Designing a nanobody against thioredoxin

The target is thioredoxin from Enterobacterales: MSELKKYDENNFCEIERYSGVSVVRLYADWCAPCRQSDVFFREFARQLPEDIRTGVVNVILAPTLTWKYDIASIPVTLFFRQGQLVKRAYGPKSISELSRDLMGAKDQQAYH

The starting binder is a nanobody, numbered sequentially rather than by an antibody scheme: QVQLVESGGGLVQAGGSLRLSCAASGRTSSILTMGWFRQAPGKEREIVGAILLVSDSTYYADSVRGRVTISRDYAQNTVYLQMNSLKPEDTAVYYCAALVAEDGPDGGGQRLKDYWGQGTQVTVSS

Here is the predicted structure of the unmutated complex.
């Protein structure tokens, strides 16, 4: 599908309950760096295996998630593993940068 | 900087109503969202609801949906929480919060900061 799944307070539990890896981008429509980098996140997500969940959150429509996850700026890409936030990647990102961040998040099996 | 001051708390009988107010001052033009949280003794702080200032769209937590309404006074930078059909489990300290866009985009992103009021006590007697 050409549209990424949209998460908000009502369905974000799907990310928090998922036992695999999830990658979620937080943005706002008025945010110029968000608009400029949107295409890169969409293409990155399109390339991912089906067992990696992907989606987006419009922080204007879901402000409580910014408070819950202590978000300092947007855009930000959140990487979840086994329902736990393992990385916040702040700023507009290229596909290669996102791929590197994903590899790091997958490798944090037993952080100790 | 943004300062938030809550008022309107107090003691009320079950089934009653209260209206809380949150007055914002300082750099209020940068506020994106204002919301209400509450914390009962021995419990974690939880969201009650929020209002997006650009559109007046509102969100309400399931525990209060249908019993609360968030509104704003555009002239006074004030957000209200109208609570009806109050129950003893609504007893808590209620906090106002604001999500603020700080500085414009710098090419690396848009910064966000949250501000909190001091809280106002609501007590609902059975």

All structures and binding outcomes here are computed by a model, not measured.

What happens with lysine in place of the binder's Leu52 and glutamine in place of Leu99? Leu52, in CDR2, rests on target Ile60, Leu61 and Pro63, and Leu99, in CDR3, on target Trp67. Predicted affinity falls sharply from that of the starting design. The mutant cannot be placed reliably, perhaps because polar side chains suit this greasy patch poorly.

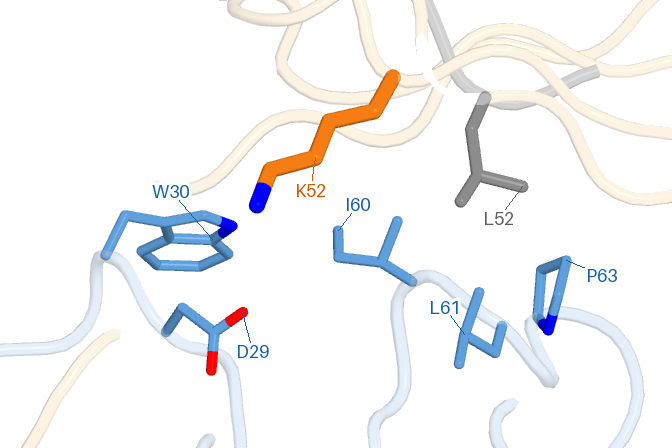
Lysine in place of Leu52 near target Ile60, Leu61 and Pro63, with the old side chain gray, the new one orange and target residues blue. These views use one predicted model apiece and draw its polar contacts as dashes; only those that persist from model to model count as bonds in the text.

What about histidine in place of Leu32 and tyrosine in place of Leu52? Leu32, in CDR1, touches target Trp30 and shares target Ile60 with Leu52. The pair is disfavored by the calculation. No dependable structure emerges to explain why.

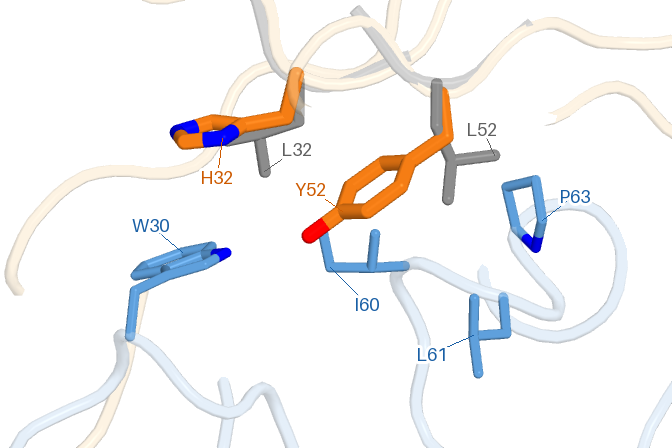
Histidine in place of Leu32 and tyrosine in place of Leu52, laid onto the earlier pose near target Trp30, Ile60 and Leu61.

How does the binder fare with phenylalanine in place of Tyr59 and serine in place of Gly108? Tyr59, in CDR2, meets target Glu9 and Thr64, while Gly108, in CDR3, grazes target Gly91 and Pro92. Computed binding goes down. Phe59 keeps only Glu9, Ser108 makes glancing contacts, and binder Ile47 and Leu52 lose target Trp67 and Pro63, respectively. Looser packing may be the cost.

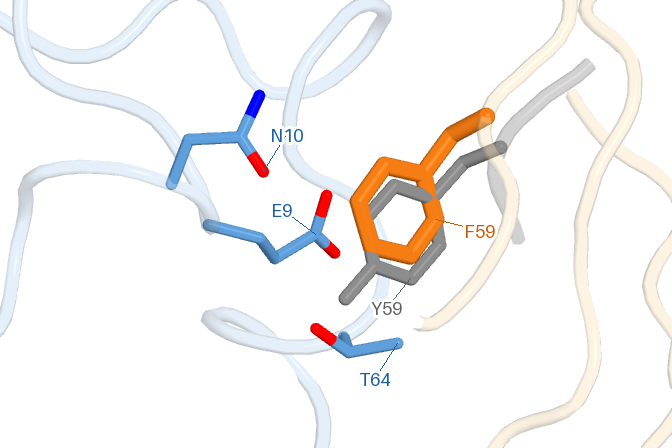
Phenylalanine in place of Tyr59 near target Glu9, Asn10 and Thr64.

What of isoleucine in place of Leu32 and phenylalanine in place of Leu52, the two leucines touching target Ile60? This is predicted to impair binding. The pose is uncertain, but since both replacements are hydrophobic, shape may matter as well as greasiness.

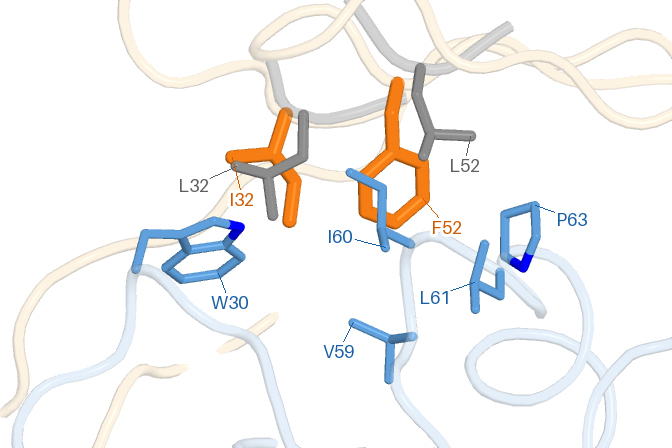
Isoleucine in place of Leu32 and phenylalanine in place of Leu52 near target Trp30, Ile60 and Leu61.

What comes of valine in place of Ala101 and lysine in place of Arg111, both in CDR3? Ala101 contacts target Trp30, and Arg111 brushes target Ala72 and Ser73. Predicted affinity falls. The new residues keep those contacts, but binder Gln110 loses its packing against target Ile74, a possible cause.

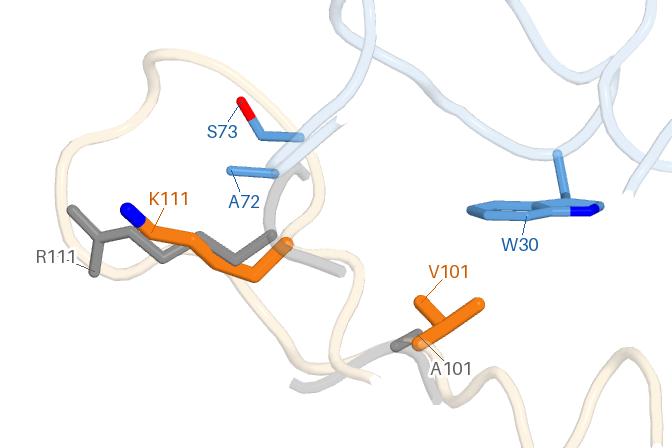
Valine in place of Ala101 and lysine in place of Arg111 near target Trp30, Ala72 and Ser73.

And tyrosine in place of Thr33, with tryptophan in place of the lightly engaged Arg111? Thr33, in CDR1, lies against target Pro63 and Trp67. The mutant is disfavored by the calculation. Tyr33 adds a hydrogen bond to the Pro63 backbone and Trp111 settles on target Ala72 and Ser73, yet binder Gln110 again loses packing against target Ile74. The added bulk may disturb the fit.

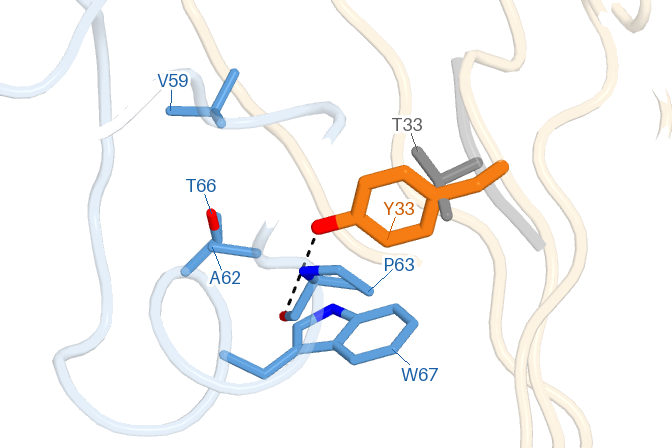
Tyrosine in place of Thr33 near target Pro63, Thr66 and Trp67.

What follows from phenylalanine in place of Leu32 and valine in place of Gln110? Leu32 touches target Trp30 and Ile60. Gln110, in CDR3, contacts target Trp30, Cys31 and Ile74, with a backbone hydrogen bond to Ile74. Predicted affinity rises, making this the best design so far. Phe32 rests on Ile60, Val110 keeps Trp30, Cys31 and the backbone bond, and binder Leu99 gains target Pro63. Valine may suit this nonpolar spot and its backbone pairing, though either replacement could be responsible.

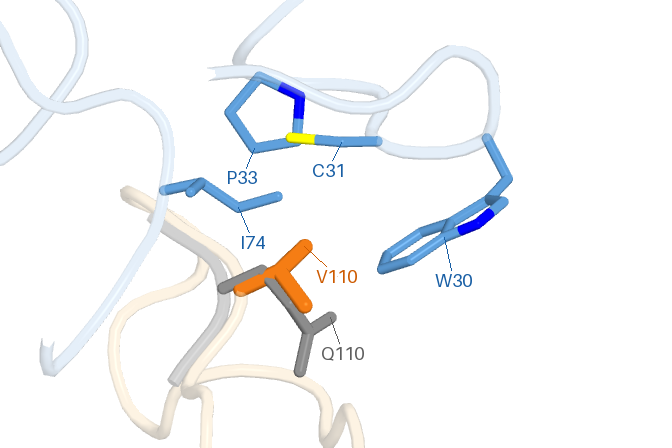
Valine in place of Gln110 near target Trp30, Cys31 and Ile74.

Building on that design, what about tryptophan in place of Phe32 and phenylalanine in place of Leu99? Phe32 contacts target Ile60, and Leu99 spans target Pro63, Thr66 and Trp67. Computed binding goes down. Trp32 adds target Trp30 and Val59, but Phe99 only skims the surface, and binder Thr33 and Leu52 lose contacts. The larger rings may wedge the surfaces apart.

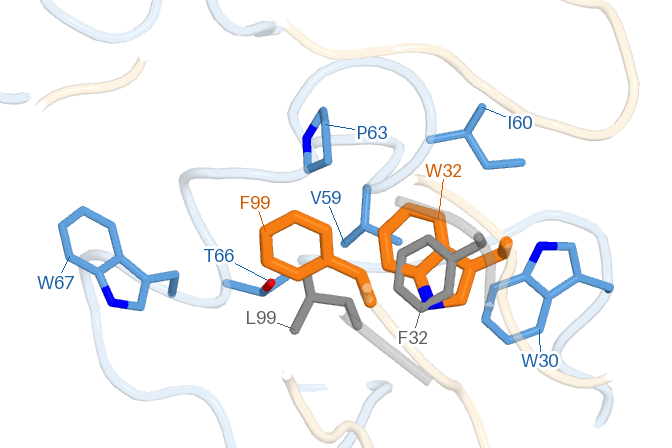
Tryptophan in place of Phe32 and phenylalanine in place of Leu99 near target Trp30, Ile60, Pro63 and Trp67.

How do phenylalanine in place of Leu52 and tryptophan in place of Leu99 fare? Together these leucines cover target Ile60, Leu61, Pro63, Thr66 and Trp67. The pair is strongly disfavored by the calculation. Phe52 loses Pro63, Trp99 keeps only Pro63, and binder Thr33 loses both Pro63 and Trp67. There seems to be too little room for these rings.

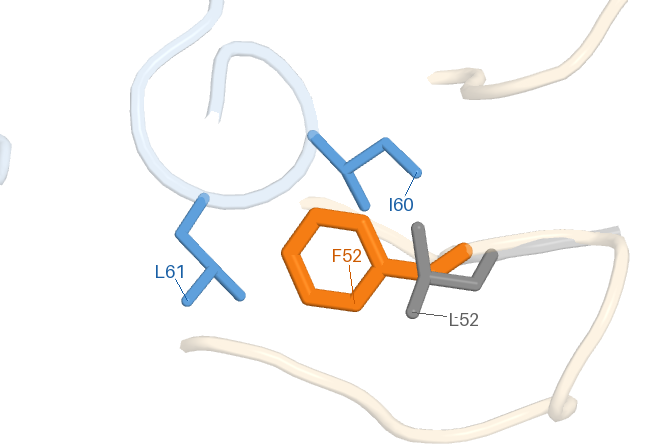
Phenylalanine in place of Leu52 near target Ile60 and Leu61, with the old binder laid onto the new pose.

What does isoleucine in place of Leu52 do alone, where leucine touches target Ile60, Leu61 and Pro63? Predicted affinity holds about level, and the replacement is not kept. Ile52 gives up Ile60 while binder Val110 gains packing against target Ile74, perhaps an even trade.

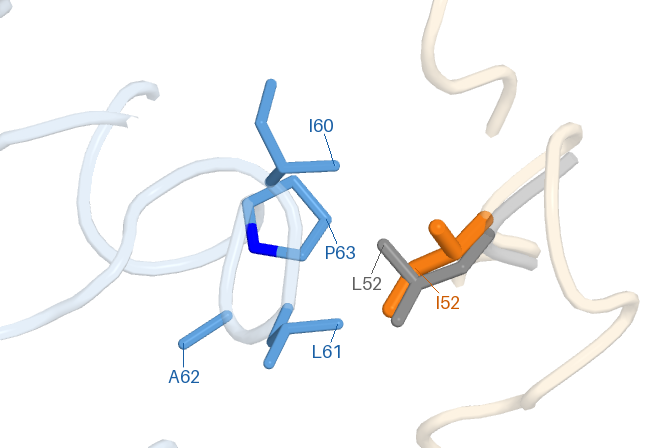
Isoleucine in place of Leu52 near target Ile60, Leu61 and Pro63.

What about glutamine in place of Thr33, which sits against target Pro63 and Trp67? It is predicted to impair binding. Gln33 keeps both and hydrogen-bonds to the Pro63 backbone, but binder Leu52 loses target Leu61 and binder Leu99 loses Pro63. As with tyrosine, the bond apparently fails to pay for a longer side chain.

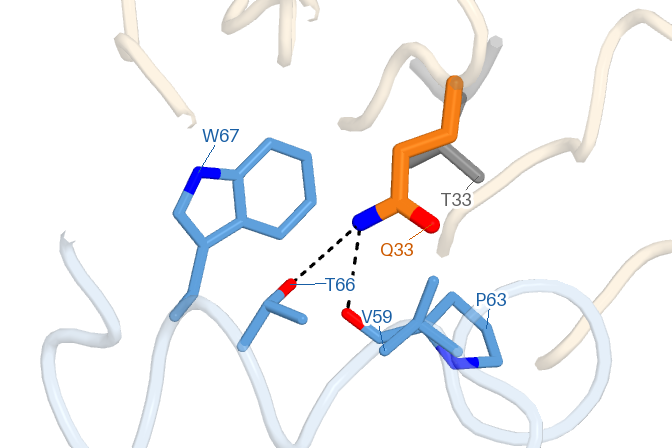
Glutamine in place of Thr33 near target Pro63, Thr66 and Trp67.

And alanine in place of Thr33, facing the same two target residues? Computed binding goes up, and Ala33 joins the best design so far. It contacts only target Pro63. Binder Val110 gains packing against target Ile74, binder Leu112 trades Ile74 for target Ile71, and binder Leu52 loses target Ile60. A small residue here probably lets the loops seat better.

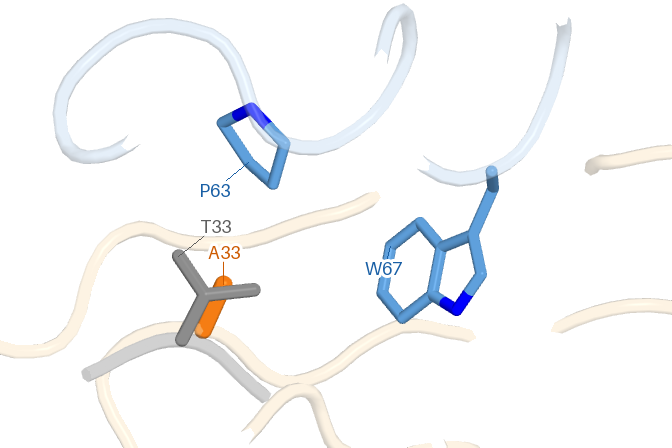
Alanine in place of Thr33 near target Pro63 and Trp67.

What results from isoleucine in place of Leu52 together with aspartate in place of Gly108? Leu52 now touches target Leu61 and Pro63, while Gly108 skims target Pro33, Pro75, Gly91 and Pro92. The mutant is favored by the calculation, and both replacements carry forward. The contacts hardly change and do not explain the gain. Isoleucine alone was neutral, which hints at aspartate, but that was in a design still carrying Thr33.

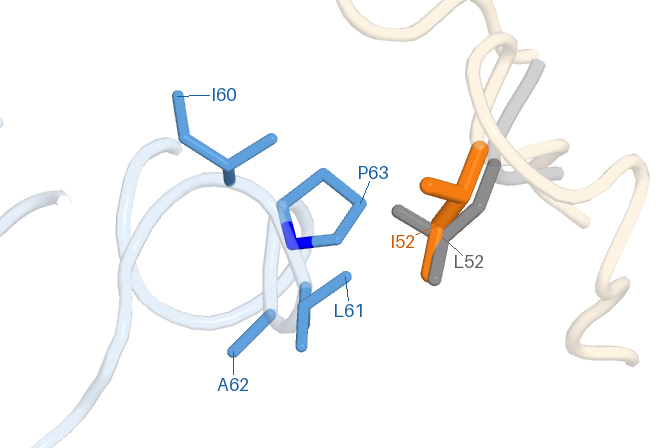
Isoleucine in place of Leu52 beside target Ile60, Leu61 and Pro63.

What happens with glutamate in place of Ala97 and leucine in place of Ala98? At the base of CDR3, Ala97 lies against target Trp67 and Ala98 just reaches it. Predicted affinity falls steeply. Glu97 and binder Asp114 both hydrogen-bond to Trp67, Leu98 makes no lasting contact, and binder Leu112 loses target Ile71. Burying a charge or crowding the loop's base may outweigh the new bonds.

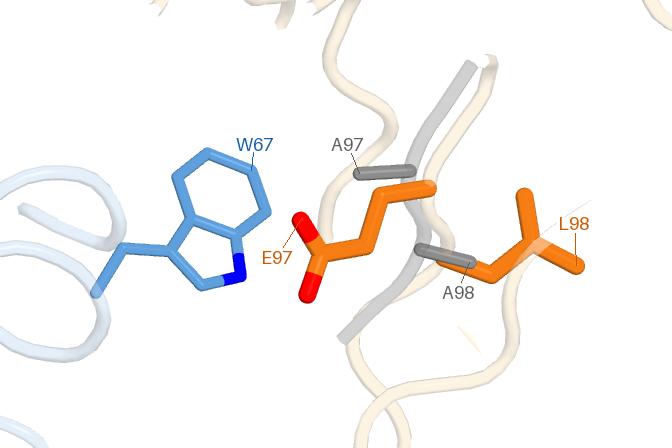
Glutamate in place of Ala97 and leucine in place of Ala98 near target Trp67.

How about glycine in place of Ala97 and glutamate in place of Asp108? The alanine touches target Trp67, and the aspartate grazes target Pro33, Gly91 and Pro92. Computed binding is essentially unchanged, so neither is kept. Gly97 scarcely reaches Trp67 and Glu108 has no stable partner. Binder Trp116 meets Trp67 as binder Asp114 leaves it, which may compensate.

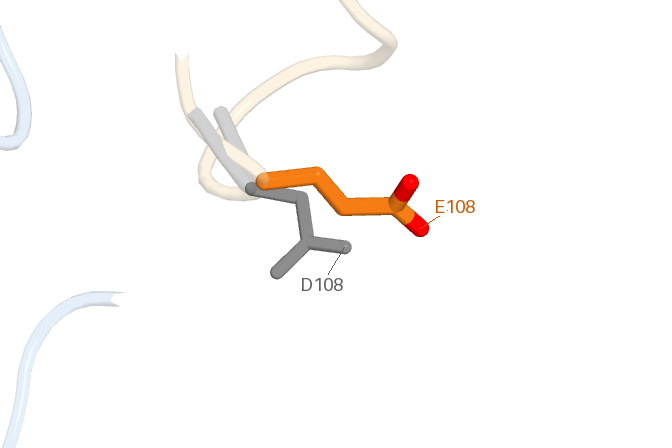
Glutamate in place of Asp108, with no target residue close enough to draw.

What do leucine in place of Asp108 and leucine in place of Gly109 bring? Both old residues only brush the target, Gly109 at target Pro33, Ile74 and Pro75. Predicted affinity stays about the same, and the best design so far stands. Leu109 lies against target Ser73 while Leu108 remains peripheral, suggesting that extra hydrophobic bulk earns little here.

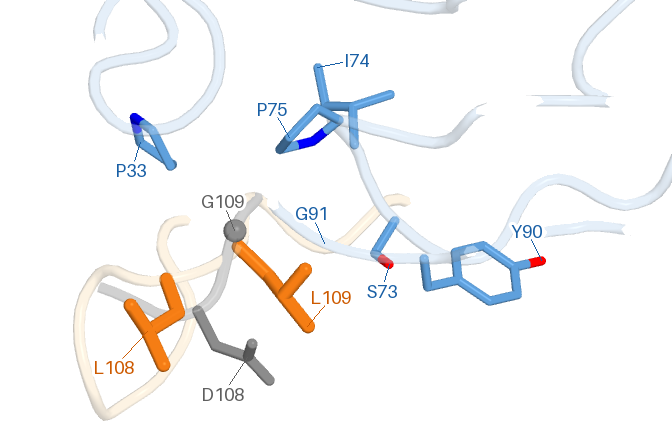
Leucines in place of Asp108 and Gly109 near target Pro33, Ser73, Ile74 and Pro75.

What of isoleucine in place of Ala101, which touches target Trp30, and serine in place of the loosely engaged Gly109? Computed binding hardly moves, and the mutant is set aside. Ile101 keeps Trp30, Ser109 makes only light contacts, and binder Leu112 loses target Ile71. The larger side chains seem to find little more to hold.

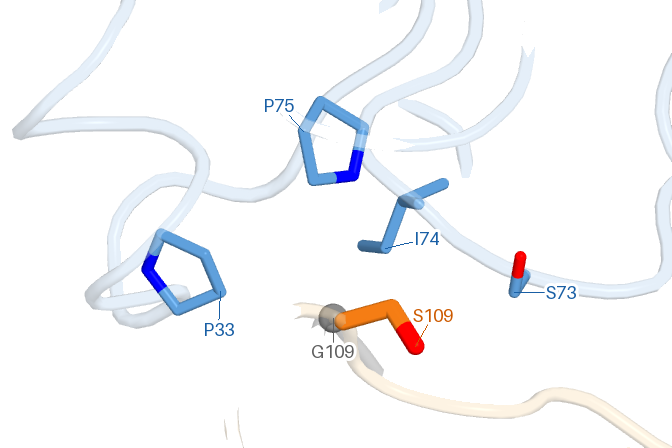
Serine in place of Gly109 near target Pro33, Ser73, Ile74 and Pro75.

What if serine in place of Gly109 comes with threonine in place of Asp114? Asp114, in CDR3, contacts target Trp67 and lay near target Asp70 in the starting design. The pair is predicted to improve binding, and both are kept. Thr114 hydrogen-bonds to Trp67, Ser109 still only skims the target, and binder Leu112 gains target Thr66. Threonine, though never tried alone, is the likelier contributor, perhaps because it offers that bond without a negative charge near Asp70.

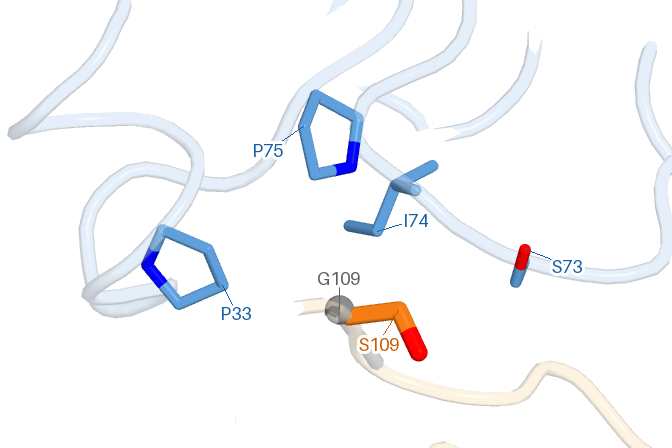
Serine in place of Gly109 beside target Pro33, Ser73, Ile74 and Pro75.

What comes of serine in place of Phe32 and tyrosine in place of Leu112? Phe32 rests on target Ile60. Leu112, in CDR3, nestles among target Val59, Thr66 and Ile71 and pairs its backbone with target Ala72. Computed binding goes down sharply. Ser32 has no steady contact, Tyr112 keeps the backbone bond but swaps that cluster for target Ile74, and binder Leu99 loses Thr66. Lost hydrophobic packing at both sites is the probable cause.

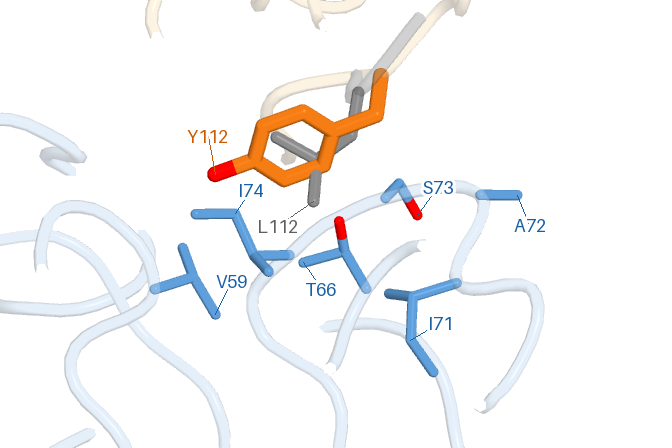
Tyrosine in place of Leu112 near target Val59, Thr66, Ile71, Ala72 and Ile74.

The best design overall carries Phe32, Ala33, Ile52, Asp108, Ser109, Val110 and Thr114. Its interface is confidently modelled, and its predicted binding is far better than at the start.

Its sequence is: QVQLVESGGGLVQAGGSLRLSCAASGRTSSIFAMGWFRQAPGKEREIVGAIILVSDSTYYADSVRGRVTISRDYAQNTVYLQMNSLKPEDTAVYYCAALVAEDGPDGDSVRLKTYWGQGTQVTVSS

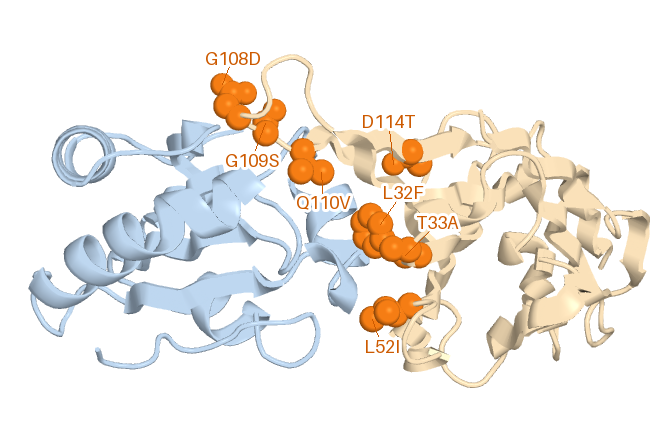
The final complex, with the target pale blue, the binder pale orange and side chains that differ from the start as orange spheres.

The predictions favor a closely fitted, mostly hydrophobic surface over the target's helical stretch from Val59 to Trp67. Binder Phe37 and Ile47, in the framework, join Ala97 and Leu99 around target Trp67, to which the uncharged Thr114 hydrogen-bonds. Elsewhere on the binder, they favor phenylalanine at 32 against target Ile60, a small residue at 33 against target Pro63, leucine or isoleucine at 52 against target Leu61, and tyrosine at 59 against target Thr64. Binder Val110 and Leu112 combine aliphatic packing with backbone bonds to target Ile74 and Ala72, while binder positions 108 and 109 tolerate variety.

The calculation disfavors long side chains at binder position 33, even when they add a hydrogen bond. It also disfavors mutants with aromatic or polar residues at 52 or 99, larger residues at 97 and 98, or serine at 32 with tyrosine at 112, although that evidence comes from paired replacements.